Interviewer: The target is a zinc-finger transcription factor from Actinomycetes, possibly just one domain of it.

Target sequence: MMWLVECPLWDQGLVRPLLTEAGDIVLMCDSCTTVWCGPDDVESESYSQPAGPDWDTGCGSHVKPGTTKWADMDDVRKAGWGELEWHAG

Starting nanobody, numbered sequentially: EVQLVESGGGLVQPGGSLRLSCAASGGSSGNSAMGWFRQAPGKEREFVAAITLLFDTTAYADSVKGRFTISADNSKNTAYLQMNSLKPEDTAVYYCAKLNRRFKYDWGQGTLVTVSS

Backbone model:
């Protein structure tokens, strides 16, 4: 699995790319589940903290815990984010 | 690796109350969402309620809004479901669920709630 930065809101979380059903990518902390729409938003107050079985990300897309998967490198390249400094782990 | 232990189920009359508890132990204890699903005989497992442990953001199924309240105690990695005004249609096995770092649920063993006259 891949991650971009440490979560700014929770010191034990990693911000990872999540592939939505619409084919878009959002960024989500793997611990506190805060969602940002893009990499420039991660250090901002522009985020959402959804709950429930069908999460409205606030980015024009939805994700479903248990069904939605973390994006891989091919997914992030298709979204135009392949040049970001991704880490493995 | 994470173990979820539900408690508090039982037999109760319609209109009564029960409080379910779910304690998470072992494995990664991240501050992901916890919640409850339920499954009645012959039905699919359905969502009941969830809470994010860090921010106390809650969600409820429409069928339980105003009757059930989810809460959490982060210091104990425990979620609670207060169930009031119980109806026969609330009869089910209630499963605790915790969202893991792979964006998937870990499941408890379930606790039976029976609402019957």
């Amino acid at each position: 699995m891949m991650w971009l930065v440490e979560c700014p809101l929770w010191d034990q979380g990693l911000v990872r790319p999540l592939l939505t059903e619409a084919g878009d990518i959002v960024l989500m902390c793997d611990s506190c589940t805060t969602v940002w729409c893009g990499p420039d938003d991660v250090e901002s107050e522009s985020y959402s903290q959804p709950a429930g079985p069908d999460w409205d990300t606030g980015c024009g897309s939805h994700v479903k815990p248990g069904t939605t998967k973390w994006a891989d490198m091919d997914d992030v390249r298709k979204a135009g984010w392949g040049e970001l400094e991704w880490h493995a782990g | 690796e994470v173990q979820l232990v539900e408690s508090g189920g039982g037999l109760v009359q319609p209109g009564g109350s029960l409080r379910l508890s779910c304690a998470a132990s072992g494995g990664s204890s991240g501050n992901s969402a916890m919640g409850w699903f339920r499954q009645a005989p012959g039905k699919e497992r359905e969502f009941v309620a969830a809470i994010t442990l860090l921010f106390d953001t809650t969600a409820y199924a429409d069928s339980v809004k105003g009757r059930f309240t989810i809460s959490a105690d982060n210091s104990k990695n425990t979620a609670y479901l207060q169930m009031n005004s119980l109806k026969p249609e609330d009869t089910a096995v209630y499963y605790c669920a915790k969202l893991n770092r792979r964006f998937k649920y870990d499941w408890g063993q379930g606790t039976l709630v029976t609402v019957s006259s």

Designer: Every structure and binding outcome here is a model's prediction rather than a measurement.

Interviewer: What does N31T+L99F+R101G do to the nanobody?

Designer: It ranks worse than the starting design, our parent. In CDR1, the parent's N31 rests against target W10. In CDR3, L99 meets target W55 and P65, while R101 forms a salt bridge with target D30 and hydrogen bonds to Q12, S31 and W70. Glycine cannot replace those side-chain interactions, but the variant has no reliable pose to confirm that explanation.

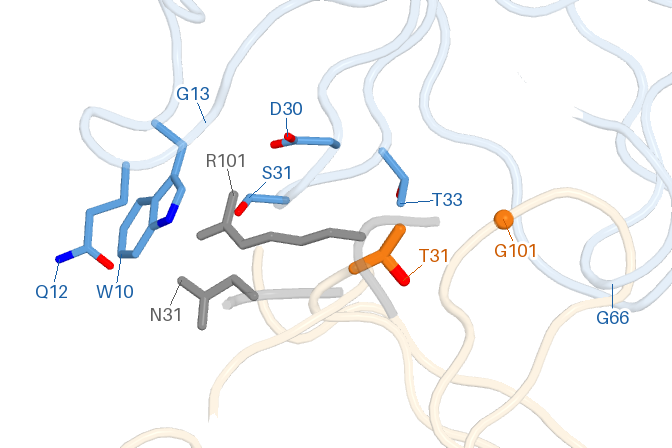
N31T and R101G overlaid on the parent's pose near target W10, D30 and S31, with old side chains gray, new ones orange and target residues blue. The close-ups each come from a single predicted structure, whose polar contacts are dashed; the discussion ignores those that don't recur across predictions.

Interviewer: And N31M+L99Y+Y105V?

Designer: Predicted affinity falls. The parent's L99 and Y105, both in CDR3, lie against target P65. Aromatic rings pack well on proline, so valine may give up useful surface, though the model cannot place this variant confidently.

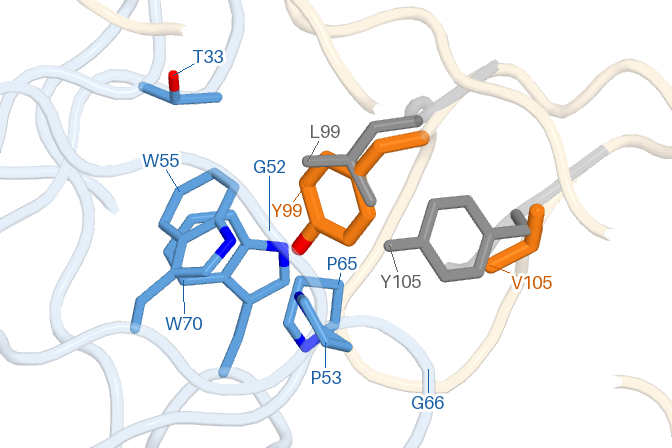
L99Y and Y105V overlaid on the parent's pose near target W55 and P65.

Interviewer: What about R101W+R102K+Y105R, all in CDR3?

Designer: That scores below the parent, with an uncertain pose. Binder R102 only grazes target M1 and W70, so the likelier costs are the salt bridge from R101 and the ring on target P65.

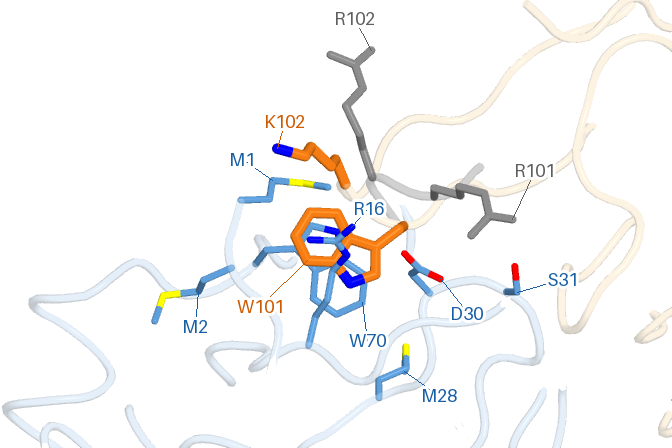
R101W and R102K overlaid on the parent's pose near target M1, D30 and W70.

Interviewer: How does G30S+T52I+F103I fare?

Designer: It ranks about level, so the parent stays. In CDR3, F103 fills a largely hydrophobic pocket of target L18, M28, W55, V63, K64, P65, T68 and W70. Isoleucine keeps only M28, W70 and the backbone hydrogen bond to G66, and binder R101 loses contacts too. New packing by I52 in CDR2 on target Q49 and A51 may compensate, while S30 in CDR1 remains peripheral.

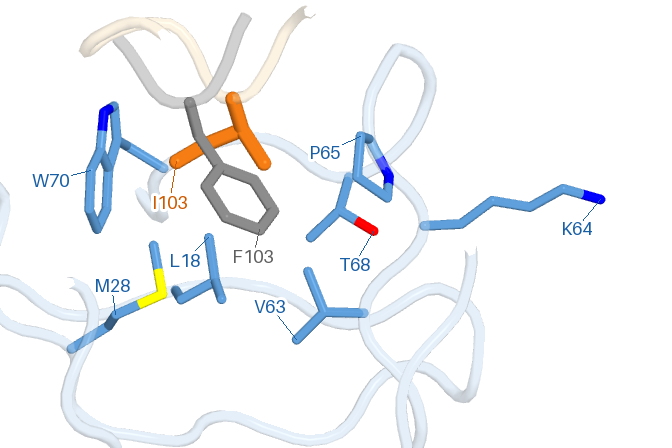
F103I among target L18, M28, V63 and W70.

Interviewer: What happens with A33L+T57R+R102Y?

Designer: It is predicted to improve binding and becomes the parent. In CDR1, A33 has no stable contact, whereas leucine reaches target A51 and W55. In CDR2, T57 only skims the surface, whereas arginine lies along target Q49 and hydrogen bonds to its backbone. Binder Y102 stays marginal. The added reach plausibly outweighs what is lost, namely N31's contact with target W10 and R101's with Q12 and D30.

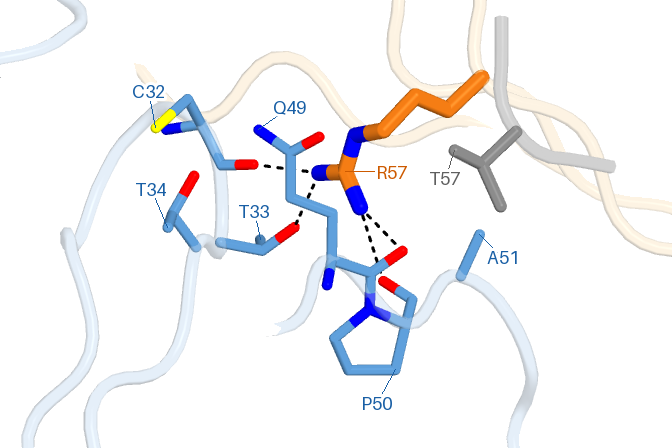
T57R beside target Q49, P50 and A51.

Interviewer: From that parent, what of S32W+A50G+F103L?

Designer: It ranks worse. In CDR1, S32 hydrogen bonds to target S31, and tryptophan merely leans on it. Binder L103 keeps the bond to target G66 but packs only on K69 and W70, vacating most of the pocket. Either loss could matter, while position 50 in CDR2 hardly reaches target A51 before or after.

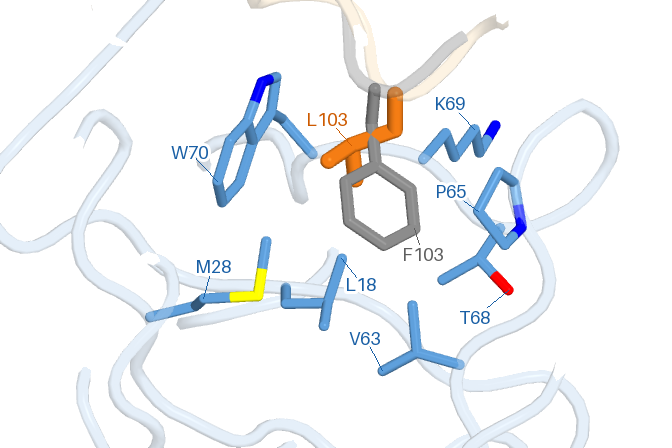
F103L near target M28, K69 and W70.

Interviewer: And S32T+F103Q+Y105F?

Designer: Predicted affinity falls sharply, and no dependable pose emerges. Threonine and phenylalanine are conservative replacements, so I suspect glutamine, whose polar amide is a poor match for target L18, M28 and V63.

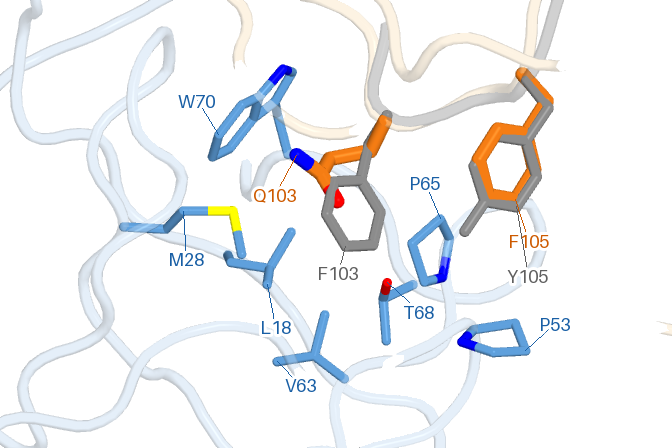
F103Q and Y105F near target L18, M28 and P65.

Interviewer: Where does R57K+L99P+K104H land?

Designer: Far below the parent. Binder K57 keeps the hydrogen bond to target Q49 without the packing, and P99 nearly loses touch with target W55 and P65. In CDR3, H104 sits closer to target G66 than lysine does, but the pose shifts and binder F55 leaves target C32. Proline restricts the backbone and may distort CDR3.

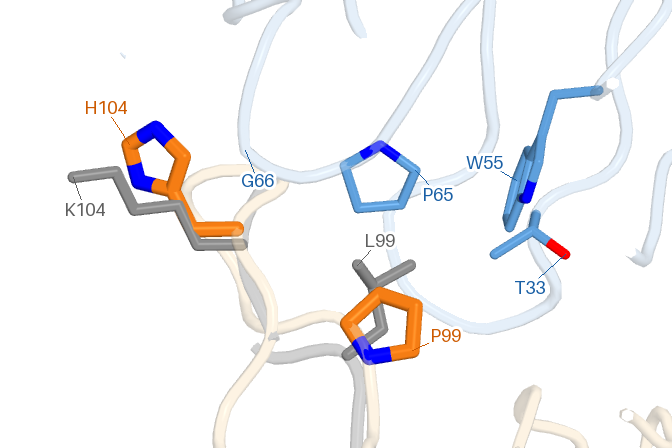
L99P and K104H near target W55, P65 and G66.

Interviewer: What does G30R+F55Y+R101H do?

Designer: It scores above the parent and replaces it. Where glycine only brushes target S31, R30 bonds to it through its backbone, packs on target L14 and forms a salt bridge with D30, despite the like charge of nearby R16. In CDR2, Y55 keeps phenylalanine's contact with target C32, adds W10 and hydrogen bonds to the L9 backbone. Binder H101 retains the backbone bond to target W70 and picks up M1. All three add contacts, so the credit is shared or unknown.

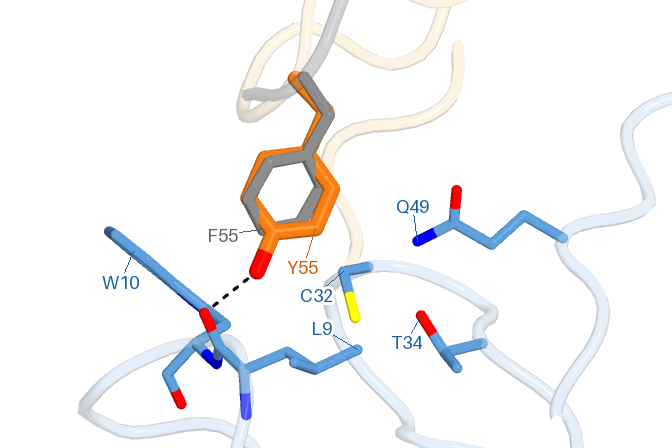
F55Y beside target L9, W10 and C32.

Interviewer: How about L54Y+F103N?

Designer: It is expected to reduce affinity greatly. In CDR2, position 54 packs on target W10 with either side chain. Binder N103 hydrogen bonds to target T68 and G66, but keeps only W70 of its packing partners. Those polar bonds and some new contacts elsewhere apparently cannot make up for an emptied hydrophobic pocket.

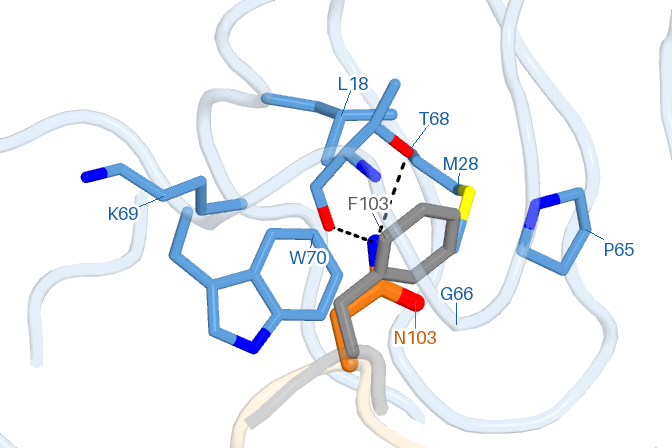
F103N near target G66, T68 and W70.

Interviewer: And L33F+R57K+Y105F?

Designer: This variant ranks worse, despite some extra packing elsewhere. Binder F33 still meets target A51 and W55, and F105 still meets P65. The clearest loss is at 57, where arginine now hydrogen bonds to target C32, T33 and Q49, and lysine keeps only the bond to Q49. Arginine's branched tip probably bridges these partners more easily.

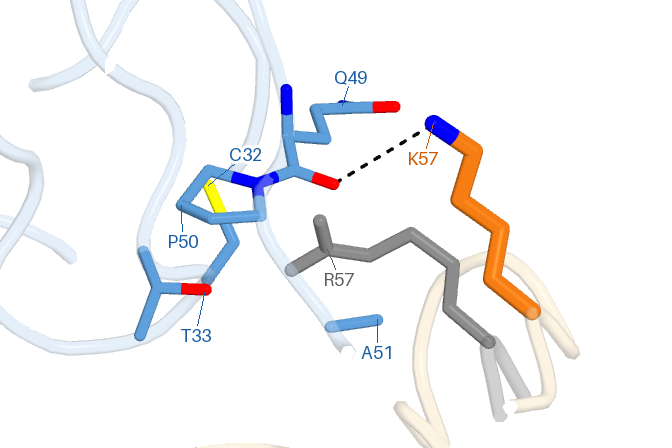
R57K near target C32, T33 and Q49.

Interviewer: What comes of R30S+Y55F+F103R?

Designer: A steep drop in predicted affinity, with no trustworthy pose. Serine cannot form the salt bridge to target D30, phenylalanine lacks the hydroxyl to bond with target L9, and arginine brings a charge to the hydrophobic pocket. Any of these could contribute.

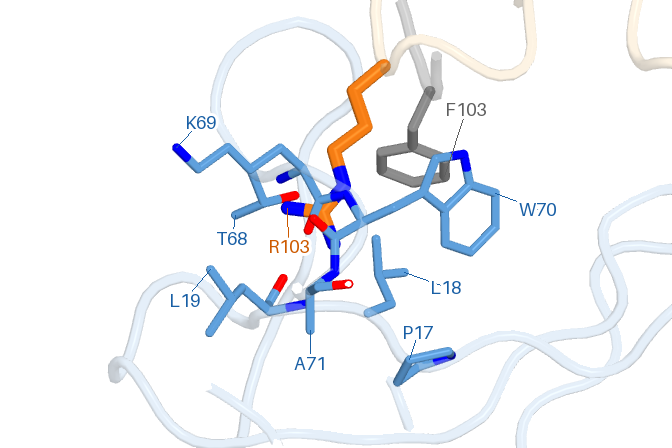
F103R overlaid on the parent's pose near target L18, T68 and W70.

Interviewer: What about Y55E+L99I+Y105W?

Designer: It ranks much worse. Binder I99 and W105 both stay on target P65, although F103 loses target K64. Glutamate at 55 gives up the bond to target L9 and the packing on W10 and C32, suggesting that a carboxylate does not suit this nonpolar patch.

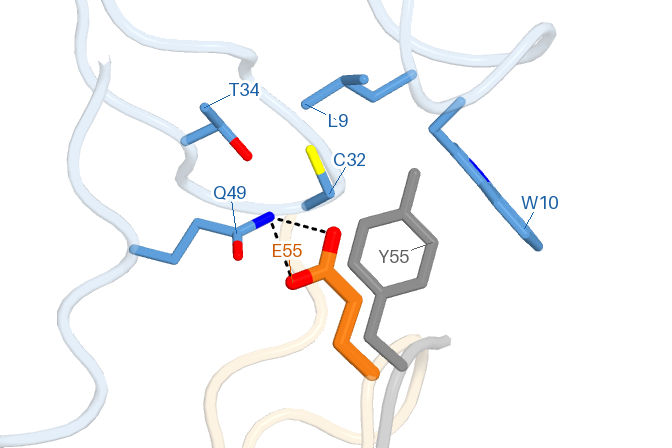
Y55E near target L9, W10 and C32.

Interviewer: And the pair F103W+Y105N?

Designer: It is predicted to impair binding severely, and its pose is unresolved. Tryptophan may be too large for the pocket phenylalanine occupies, but asparagine also removes the ring from target P65, so the causes cannot be separated.

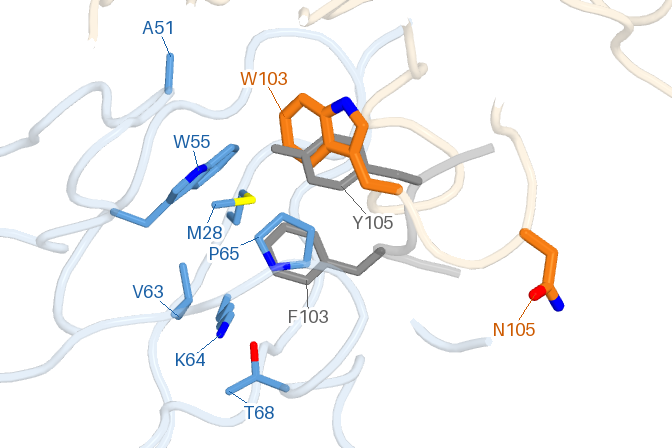
F103W and Y105N overlaid on the parent's pose near target M28, W55 and P65.

Interviewer: How does R30S+D56G+F103R compare?

Designer: It scores far below the parent, again without a convincing pose. Binder D56 in CDR2 has no lasting target contact to lose. Y55 is intact this time, which points to R30S, F103R or both, though glycine could also loosen the loop.

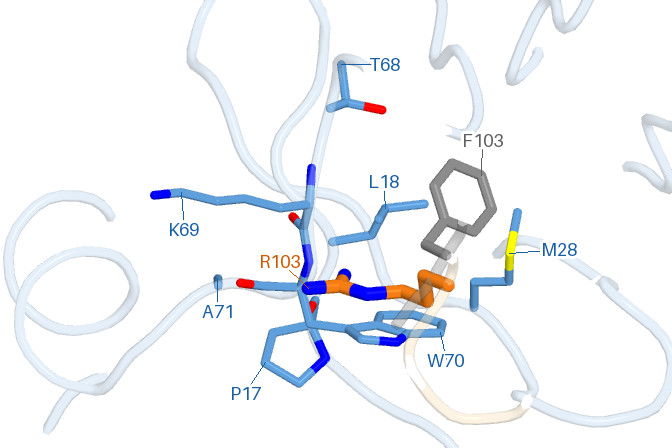
F103R overlaid on the parent's pose near target L18, M28 and W70.

Interviewer: What is the outcome for S32T+Y55D+K104Q?

Designer: Predicted affinity falls. Binder T32 touches target S31 without serine's hydrogen bond, while Q104 keeps target G66 and adds a bond to the T68 backbone. Aspartate at 55 abandons target L9, W10 and C32, much as glutamate does, making it the likeliest cause. Binder L33 and F103 also shed some packing.

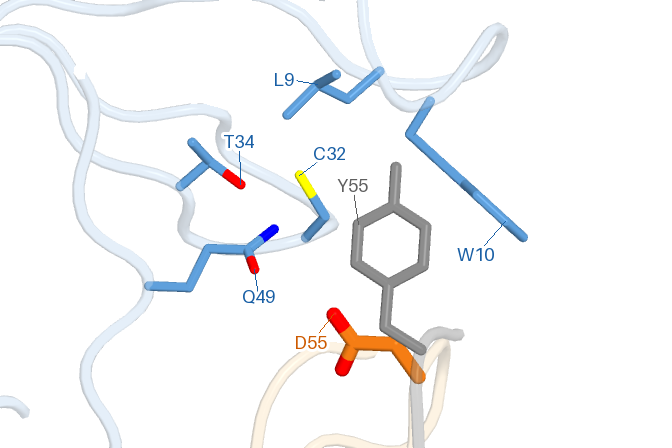
Y55D near target L9, W10 and C32.

Interviewer: And S32T+L54I?

Designer: It is expected to enhance affinity, and both mutations carry forward. Binder T32 keeps the hydrogen bond to target S31 and adds one between the backbones, while N31 gains a backbone bond to target D30. Binder I54 extends its packing from target W10 to C32. These beta-branched residues may steady their loops, but S32T also appears in lower-ranking variants, so context seems to matter.

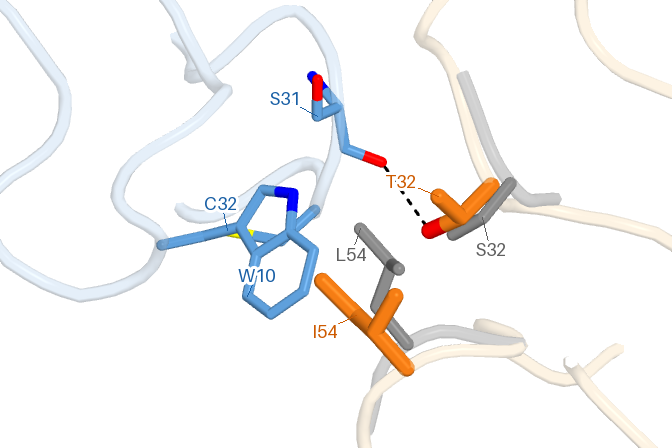
S32T and L54I beside target W10, S31 and C32.

Interviewer: What does N31L+K104R do?

Designer: It ranks far worse. Binder L31 keeps the backbone pairing with target D30 and reaches W70, but loses asparagine's additional hydrogen bond to D30. Binder R104 draws away from target G66, and F103 trades target K64 for T68. These modest changes do not fully explain so large a drop.

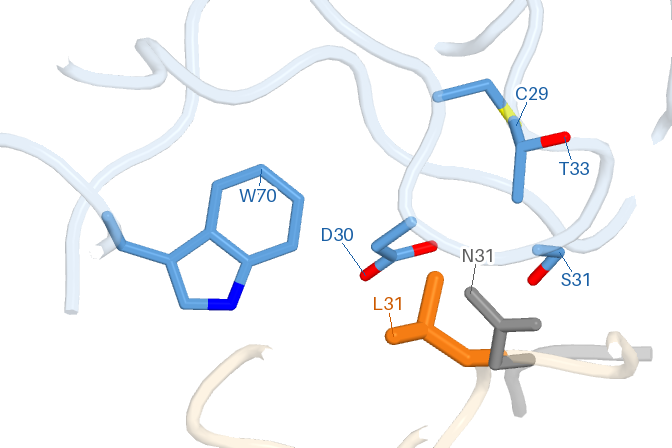
N31L near target D30, S31 and W70.

Interviewer: And Y55L+A59S+Y105H?

Designer: That is predicted to impair binding substantially, and the model settles on no clear pose. Leucine cannot make tyrosine's hydrogen bond to target L9. Serine at 59 in CDR2 and histidine at 105 also bring more polar groups to target A51 and P65, which may suit them poorly.

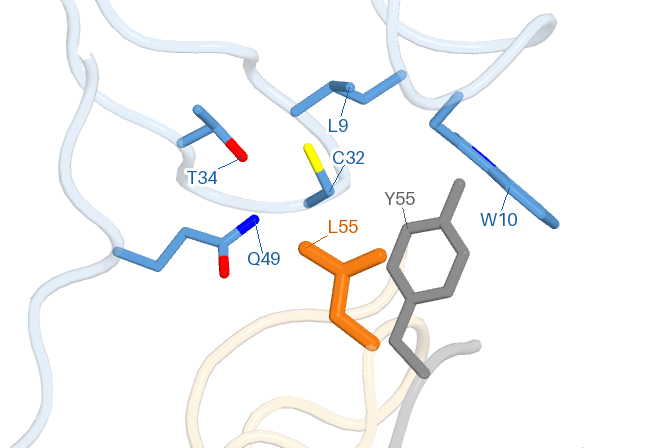
Y55L overlaid on the parent's pose near target L9, W10 and C32.

Interviewer: Which design comes out best overall?

Designer: The one carrying G30R+S32T+A33L+L54I+F55Y+T57R+R101H+R102Y. It ranks far better than the start, with a moderately confident predicted interface.

Final sequence: EVQLVESGGGLVQPGGSLRLSCAASGGSSRNTLMGWFRQAPGKEREFVAAITLIYDRTAYADSVKGRFTISADNSKNTAYLQMNSLKPEDTAVYYCAKLNHYFKYDWGQGTLVTVSS

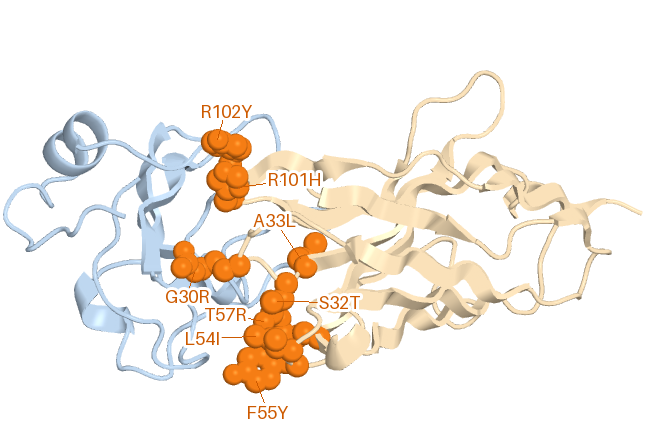
The final complex, with the target pale blue, the binder pale orange and side chains that differ from the start as orange spheres.

Interviewer: So what does this target want from a binder?

Designer: The predictions favor phenylalanine at binder 103, filling the pocket around target L18, M28, V63 and W70. Isoleucine holds level in one combination, and every other replacement appears in a lower-ranking variant. Nearby, they favor L99 and Y105 on target P65, K104 on G66 and H101 against M1 and W70.

In CDR1, they favor arginine at 30 for the salt bridge to target D30, asparagine and threonine at 31 and 32 for hydrogen bonds to the target backbone, and leucine at 33 to reach target A51 and W55. In CDR2, they favor hydrophobic I54 on target W10 and C32, Y55 with its hydroxyl for the L9 backbone, and R57 bridging C32, T33 and Q49. Binder A59 and framework F47 cover target A51, G52 and P53.

They argue against polar or charged residues at binder 103, acids at 55, lysine at 57, proline at 99 and leucine at 31. Because mutations always come in groups, each of these preferences is an inference.